Client: The target is the archaeal transcription factor Pcc1, possibly just one domain of it: MAQVTISIEFSTEPDKASSLLNSLKPETDSIKSKRSKASIEKRGGEVSVKLEADDITAARAAANTVIRLLNVSMATMEVLENV

The starting nanobody, numbered sequentially along its chain, is: QVQLVESGGGLVQAGDSLRLSCAASGRIGSGDSMGWFRQALGKEREFVAVIRLISGSTYYTDSVKGRFTISRDNAKNTVYLQMNSLKPEDTAVYYCARGFGITTTGDYYDFLYAYWGQGTQVTVSS

Folding the sequences together gives this model.
């Protein structure tokens, strides 16, 4: 039973959104556990990660993983674009 | 790498206005959301307001709706919190935070934000 629902949403360029989806989908799919699950989708440049968890502790763990991966992926794509 | 610097706090009287600023520097590609949390003495830090930097969408905690306005100046990498009709219960240290855009059912948890400023004190006397 999901007690906590979190949507992590952001906007970026459509090409970056596609790259993020491709990079993150295996990781968000792997978040599926007894106490939480995650999914990622995009519409053009809008990216959304939905997290459902049994409680706030599980939600925090899943969110920390997703947010860390998003930060790394965005930073990496910025460097590569400017080379 | 991202540094957030708050300014604009101070001592004011009930009914007064203040404008807080949060300037971001360093690597800026860390998220689309900037906002404000506050912590009163002896209490847990609570969400105040957030703005999505690209879309401009804003979200507020109920106790500040109609009184506080969050805004952005993307050219300056700065977010503002205009606080009107201040009340003694608004007294707190106000923290700027940055993370990805977040929408949740009525709650904006601090663990969703990766970067935080040092805080600026706002004191509202009666």
């Amino acid at each position: 039973m999901a007690q906590v629902t979190i949507s992590i949403e952001f906007s970026t360029e459509p090409d970056k959104a596609s790259s993020l989806l491709n990079s993150l989908k295996p990781e968000t799919d792997s978040i599926k556990s007894k106490r939480s699950k995650a999914s990622i989708e995009k519409r053009g440049g809008e990216v959304s990660v939905k997290l459902e968890a049994d409680d706030i502790t599980a939600a925090r763990a899943a969110a920390n993983t997703v947010i860390r991966l998003l930060n790394v992926s965005m930073a990496t794509m910025e460097v590569l674009e400017n080379v | 790498q991202v540094q957030l610097v708050e300014s604009g706090g101070g001592l004011v009287q009930a009914g007064d206005s203040l404008r807080l600023s949060c300037a971001a520097s360093g690597r800026i590609g860390s998220g689309d959301s900037m906002g404000w949390f506050r912590q009163a003495l002896g209490k847990e830090r609570e969400f105040v307001a957030v703005i999505r930097l690209i879309s401009g969408s804003t979200y507020y905690t109920d106790s500040v709706k109609g009184r506080f306005t969050i805004s952005r100046d993307n050219a300056k990498n700065t977010v503002y919190l205009q606080m009107n009709s201040l009340k003694p219960e608004d007294t707190a240290v106000y923290y700027c935070a940055r993370g990805f855009g977040i929408t949740t059912t009525g709650d904006y948890y601090d663990f969703l934000y990766a970067y935080w400023g040092q805080g600026t004190q706002v004191t509202v006397s009666s």

Consultant: All structures and binding effects here are computed predictions rather than measurements.

Client: If G29N and T104W are made in the nanobody, does binding suffer?

Consultant: No, it is predicted to hold about steady, so the starting design remains the parent. In CDR1, Gly29 only grazes the target, whereas Asn29 hydrogen-bonds to target Glu78. In CDR3, Thr104 has no lasting contact, while Trp104 lies against target Ser7 and Lys50 and hydrogen-bonds to Ser7. Losses may offset these gains: binder Arg52 gives up its hydrogen bond to the target's Glu9 backbone, and binder Phe100 leaves target Asn71.

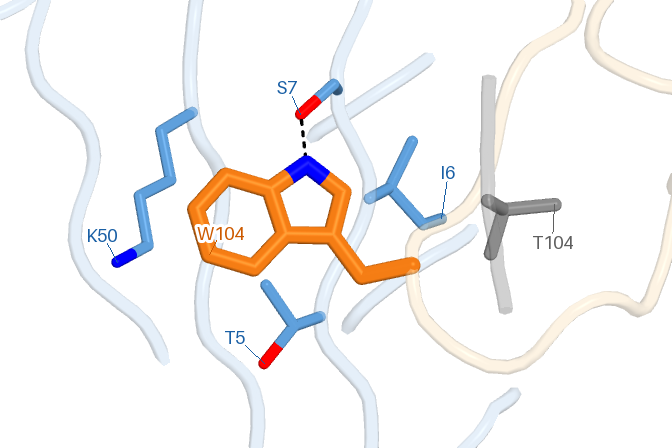
T104W near Thr5, Ile6, Ser7 and Lys50, with the old side chain gray, the new one orange and target residues blue. Each close-up shows one of several predicted models, with close polar atoms joined by dashes; only those that persist from model to model count as bonds in the text.

Client: In brief, what is the expected effect of R27E with L112P?

Consultant: Weaker predicted binding, so neither is kept. In the parent, CDR1's Arg27 rests on target Ala75, and CDR3's Leu112 bridges Ile6 on a target strand and Ile67 on a helix. The variant has no reliable pose. Glutamate could be repelled by nearby target Glu78, or proline could distort the loop.

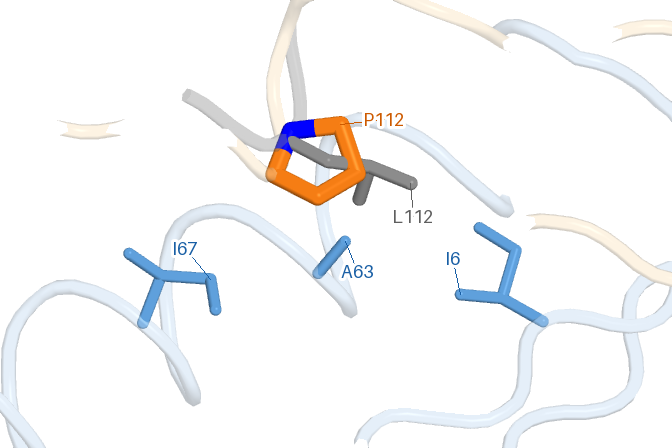
L112P beside target Ile6, Ala63 and Ile67.

Client: After L112G and A114P, does binding go down?

Consultant: No, it stays roughly level in the prediction, and the parent stands. Gly112 loses leucine's packing and only brushes target Ile67. Pro114, also in CDR3, skims target Ile67 and Asn71, much as alanine skims Asn71. Elsewhere some contacts go, but binder Ile102 gains target Ile8 and binder Arg52 trades its bond to target Glu9 for one to Ser11. Leucine at 112 seems dispensable in this combination.

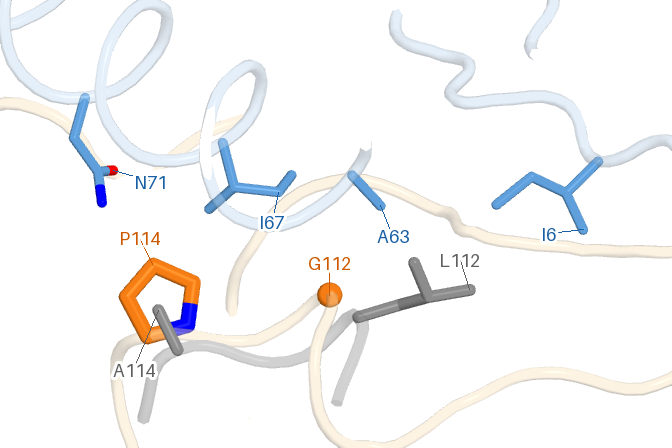
L112G and A114P with target Ile6, Ala63, Ile67 and Asn71.

Client: Would binding suffer with F100W and L112A?

Consultant: Yes, it is predicted to suffer, and both are dropped. The parent's Phe100, in CDR3, sits among target Phe10, Leu70, Asn71 and Met74, a largely hydrophobic patch. No dependable pose emerges for the variant. Since even glycine can be tolerated at 112, I suspect tryptophan's bulk more than the alanine, though neither is tested alone.

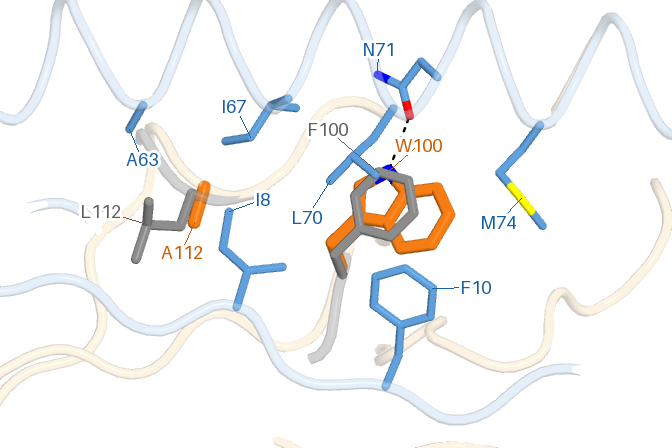
F100W and L112A amid target Ile8, Phe10, Ala63, Ile67, Leu70, Asn71 and Met74.

Client: What should I expect from D32N with Y109N?

Consultant: Diminished binding is expected, so the parent stays. Its Asp32, in CDR1, lies against target Phe10, and its Tyr109, in CDR3, covers target Ile6 and Ile56. The variant cannot be placed with confidence. A small polar asparagine would cover those isoleucines poorly, although losing the charge at 32 may also matter.

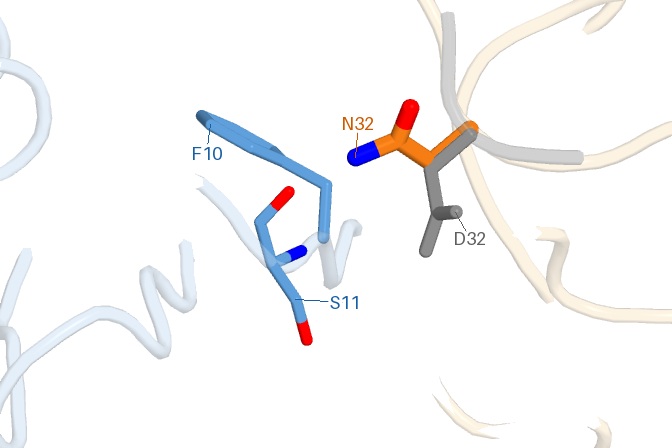
D32N laid onto the parent's pose, near target Phe10 and Ser11.

Client: Does binding drop after F100Y and L112I?

Consultant: No, the modelled binding is about the same, and neither is adopted. Tyr100 keeps target Phe10 and Leu70, trades Met74 for Ile8 and Ile67, and hydrogen-bonds to Asn71. Ile112 holds target Ile6 but lets go of Ile67, and binder Arg52 loses its bond to the target's Glu9 backbone. The patch around position 100 appears to accept either six-membered aromatic ring.

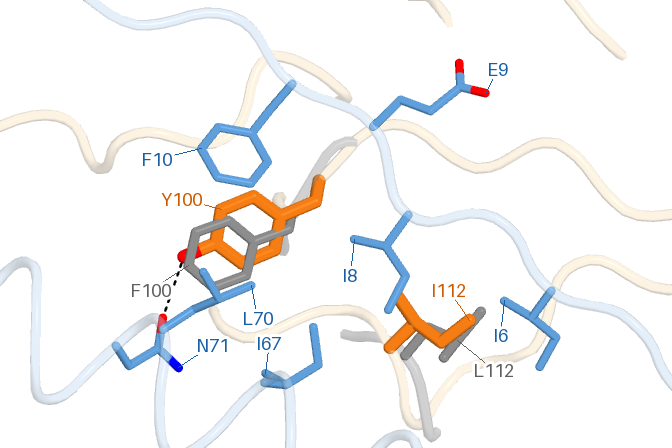
F100Y and L112I with target Ile6, Ile8, Glu9, Phe10, Ile67, Leu70 and Asn71.

Client: If G29L and S30T are made, is binding harmed?

Consultant: No, it is predicted to hold steady, leaving the parent in place. Both CDR1 positions go from glancing contact to packing on the target helix: Leu29 on Glu78, and Thr30 on Asn71 and Met74, with a hydrogen bond to Asn71. Meanwhile binder Phe100 loses target Asn71 and binder Leu112 loses target Ile67, so CDR1's gain may come at CDR3's expense.

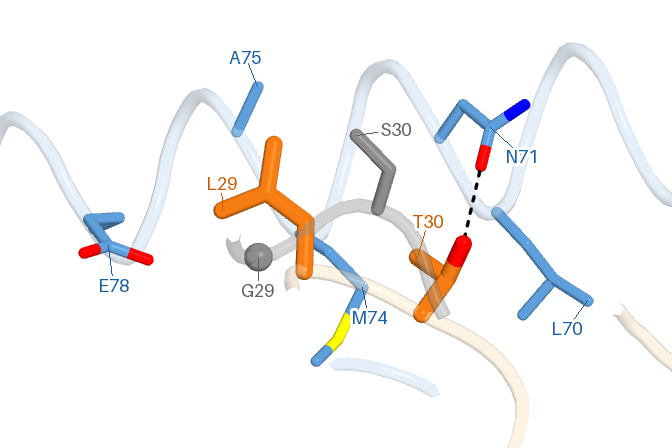
G29L and S30T facing target Leu70, Asn71, Met74, Ala75 and Glu78.

Client: What is the short answer for R52S with L112D?

Consultant: Much weaker predicted binding, so both are discarded. The parent's Arg52, in CDR2, lies along target Glu9 and Phe10 and hydrogen-bonds to the Glu9 backbone. The variant has no trustworthy pose. Serine probably lacks the reach, and aspartate would put a charge where Leu112 meets target Ile6 and Ile67, which could cost more than simply removing the side chain.

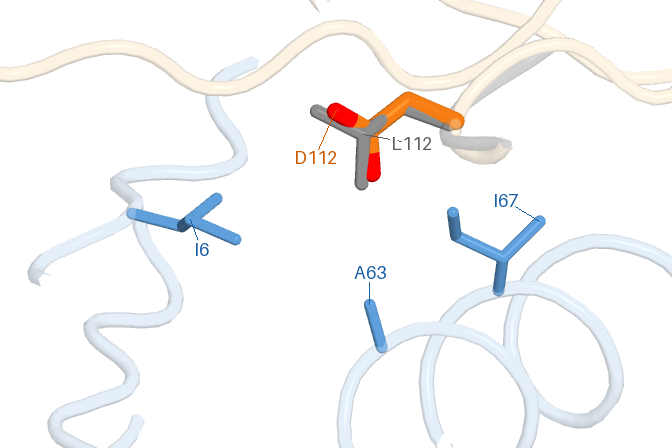
L112D laid onto the parent's pose, by target Ile6, Ala63 and Ile67.

Client: With D32V and F111N, does binding go down?

Consultant: Yes, the prediction has it falling, and the parent is retained. Its Phe111, in CDR3, spreads across target Ile6, Ile56, Arg60 and Ala63, and its Asp32 touches target Phe10. The variant gives no credible pose. Removing the ring may leave that patch poorly covered, but the valine could be responsible too.

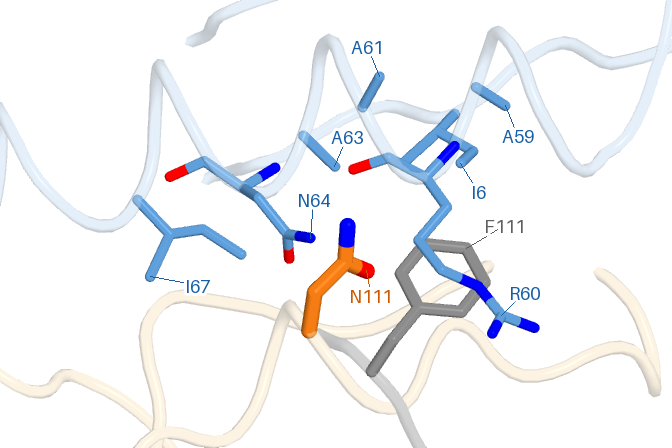
F111N laid onto the parent's pose, with target Ile6, Ala59, Arg60, Ala61, Ala63, Asn64 and Ile67.

Client: Would I102A and F111I hurt binding?

Consultant: Yes, they are predicted to hurt, so neither carries forward. The parent's Ile102, in CDR3, makes only light contact with target Ser7 and Glu9, while Phe111 covers the patch around target Ala63. With the variant's pose uncertain, contacts cannot explain the drop. Keeping 111 hydrophobic is not enough in this pair.

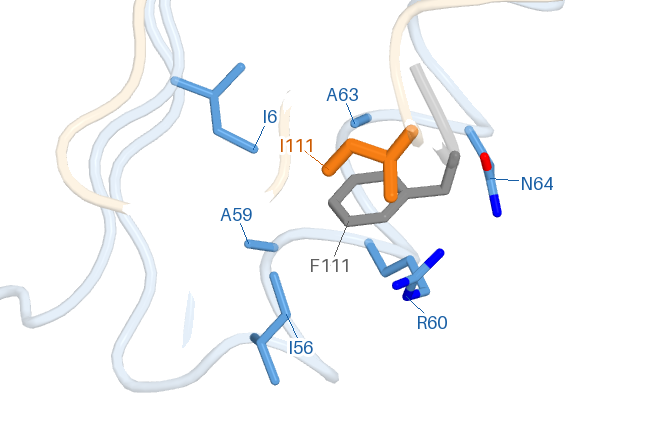
F111I near target Ile6, Ile56, Ala59, Arg60, Ala63 and Asn64.

Client: What effect is expected from G29Y and T104S?

Consultant: Essentially no effect on predicted binding, so the parent is unchanged. Tyr29 finds no stable contact, and Ser104 merely grazes target Ser7 and Glu9, little more than threonine manages. Binder Arg52 loses its bond to the target's Glu9 backbone. Positions 29 and 104 both seem tolerant of very different side chains.

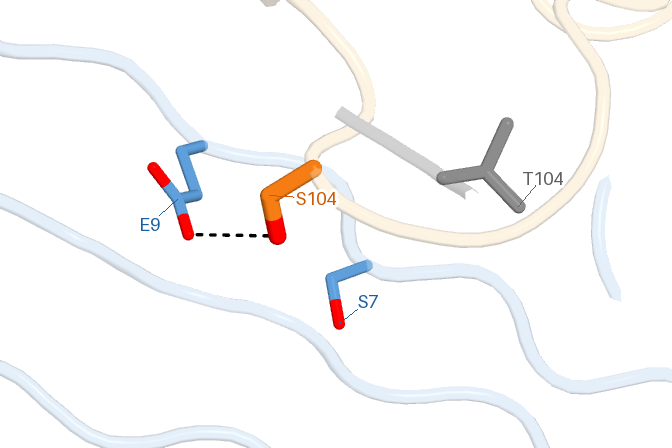
T104S near target Ser7 and Glu9, with the old binder laid onto the new pose.

Client: After Y109F and F111E, does binding fall?

Consultant: No, it is predicted to rise, and this variant becomes the parent. The pose shifts. Where Tyr109 meets target Ile6 and Ile56, Phe109 packs on Ile6, Arg60, Ala63, Asn64 and Ile67, taking over much of Phe111's former site. Glu111 instead makes a backbone hydrogen bond to target Asn71.

Elsewhere, binder Asp107 forms a salt bridge with target Arg60, binder Arg27 hydrogen-bonds to target Asn82, and binder Arg52 swaps its bond to the target's Glu9 backbone for one to Ser11. One well-seated ring may serve this patch better than two, though neither substitution can be credited alone.

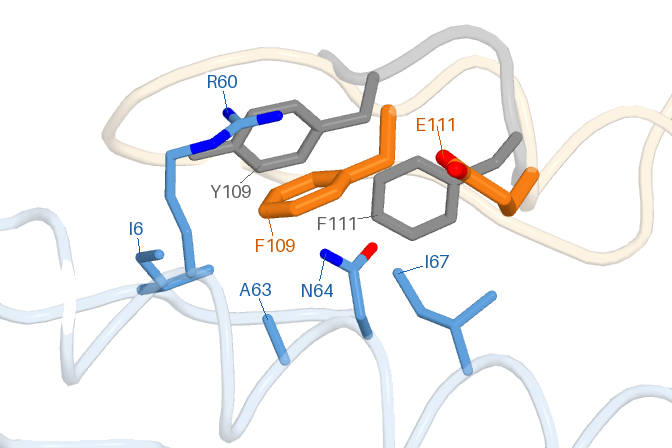
Y109F and F111E with target Ile6, Arg60, Ala63, Asn64 and Ile67, the old binder laid onto the new pose.

Client: If D32Q and E111L are made in this parent, does binding suffer?

Consultant: Yes, severely in the prediction, so both are rejected. The parent's Asp32 now rests on target Ser11 and hydrogen-bonds to its backbone, and the longer glutamine may not fit that geometry. Glu111 bonds through its backbone, which leucine also has, so that contact offers no obvious explanation. The variant has no reliable pose to settle it.

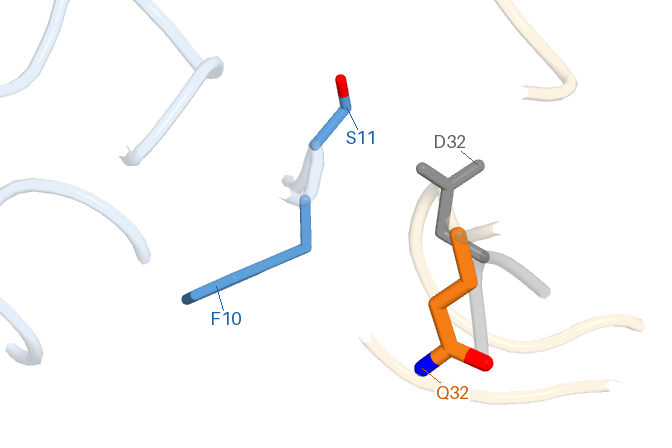
D32Q next to target Phe10 and Ser11.

Client: Briefly, what do you expect of R52Q with F109G?

Consultant: Greatly diminished binding is expected, and the parent stays. Its Arg52 forms salt bridges with target Glu9 and Glu46, which neutral glutamine cannot make. Glycine removes the ring that spans target Ile6, Ala63 and Ile67. Either loss could account for the variant having no convincing pose.

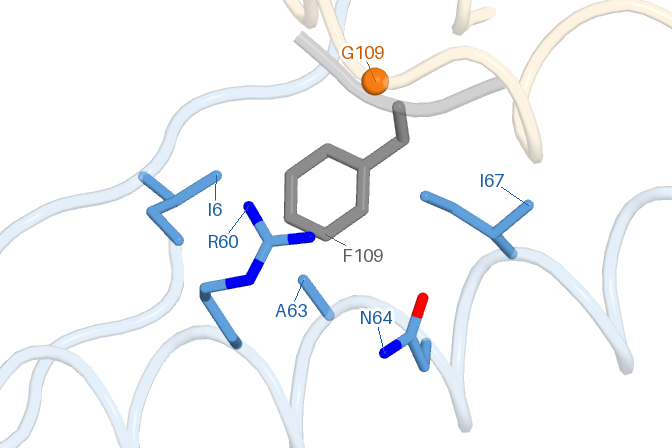
F109G laid onto the parent's pose, with target Ile6, Arg60, Ala63, Asn64 and Ile67.

Client: Does binding go down after T103Y and F109R?

Consultant: Yes, predicted binding drops sharply, and neither is kept. The parent's Thr103, in CDR3, runs lightly along target Ile6, Ser7 and Ile8, where tyrosine might crowd the strand. Arg109 would bring positive charge to a mostly nonpolar site beside target Arg60. Both reasons are inferences, since the variant's placement is uncertain.

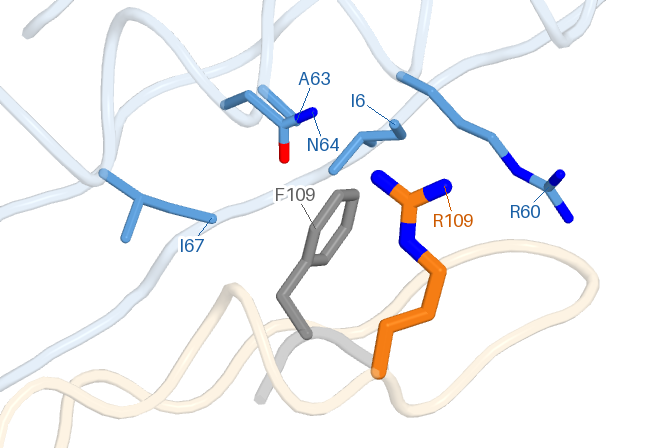
F109R among target Ile6, Arg60, Ala63, Asn64 and Ile67.

Client: Would binding suffer from D32E and F100L?

Consultant: Yes, a large loss is predicted, so the parent stands. Its Phe100 packs on target Phe10, Ile67, Leu70 and Asn71, and leucine may fill that space less well than a ring. Glu32 keeps the charge but may overshoot the target's Ser11 backbone. There is no dependable pose, and the two effects cannot be separated.

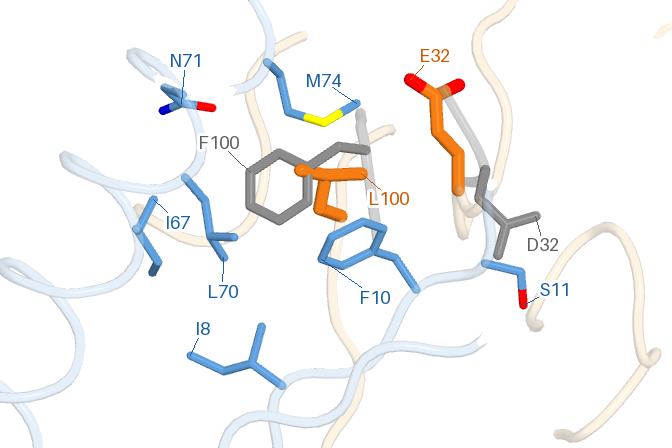
F100L and D32E with target Ile8, Phe10, Ser11, Ile67, Leu70, Asn71 and Met74.

Client: What is the expected effect of G106N with F109Y?

Consultant: Far weaker binding is expected, so both are set aside. The parent's Gly106, in CDR3, just brushes target Thr5, and the variant has no credible pose. The starting design accommodates Tyr109, but its hydroxyl may not suit the shifted site by target Ala63 and Ile67. Alternatively, the loop may need glycine's flexibility at 106.

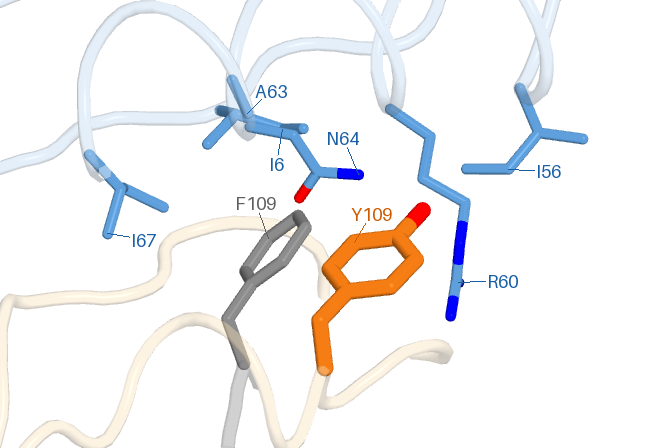
F109Y beside target Ile6, Ile56, Arg60, Ala63, Asn64 and Ile67.

Client: After G31R and A114V, does binding go down?

Consultant: No, predicted binding goes up substantially, and both are carried forward. Neither Gly31 in CDR1 nor Ala114 in CDR3 has a lasting target contact in the parent. Arg31 now hydrogen-bonds to target Asn71 and forms a salt bridge with Glu78, while Val114 packs on Asn71.

The pose shifts again. Binder Arg27 gains target Glu78, binder Phe100 gains target Ile8, and binder Ser30 replaces Asp32 in bonding to the target's Ser11 backbone, while binder Arg52 stops packing on target Glu9. Engaging the helix from two loops plausibly drives the gain, though the share of each substitution is unknown.

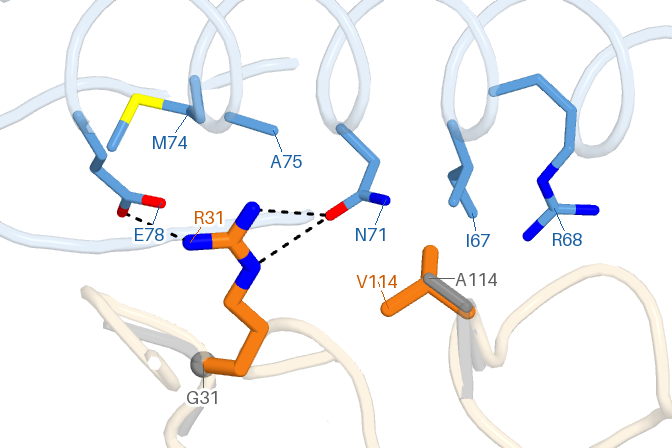
G31R and A114V with target Ile67, Arg68, Asn71, Met74, Ala75 and Glu78, the old binder laid onto the new pose.

Client: Which design is best overall?

Consultant: That one, carrying G31R, Y109F, F111E and A114V. Its modelled interface is confident, and it is predicted to bind far better than the start: QVQLVESGGGLVQAGDSLRLSCAASGRIGSRDSMGWFRQALGKEREFVAVIRLISGSTYYTDSVKGRFTISRDNAKNTVYLQMNSLKPEDTAVYYCARGFGITTTGDYFDELYVYWGQGTQVTVSS

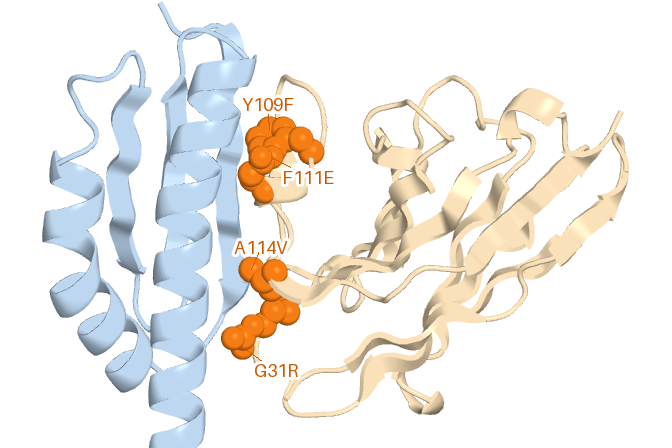
The final complex, with the target pale blue, the binder pale orange and side chains that differ from the start as orange spheres.

Client: So what does this target want from a binder?

Consultant: The predictions favor hydrophobic cover between its strand and helix. Binder Phe100 sits on target Ile8, Phe10, Leu70 and Met74, with tyrosine tolerated in the starting pose. Binder Phe109 covers target Ile6, Ile56, Ala59 and Ala63, while binder Leu112 adds more negotiable packing on target Ile6 and Ile67. Alongside, binder Gly101, Thr103 and Thr105 pair backbone to backbone with target Glu9, Ser7 and Thr5.

Around that core, they favor matched charges, with binder Arg31 against target Glu78 and binder Glu111 against target Arg60, plus a compact valine at 114 against target Asn71. Varying 29 and 104 brings little. Since every substitution comes in a pair, the cautions are tentative: avoid non-aromatic residues at 109, tryptophan or leucine at 100, aspartate or proline at 112, and casual replacement of binder Asp32 or Arg52.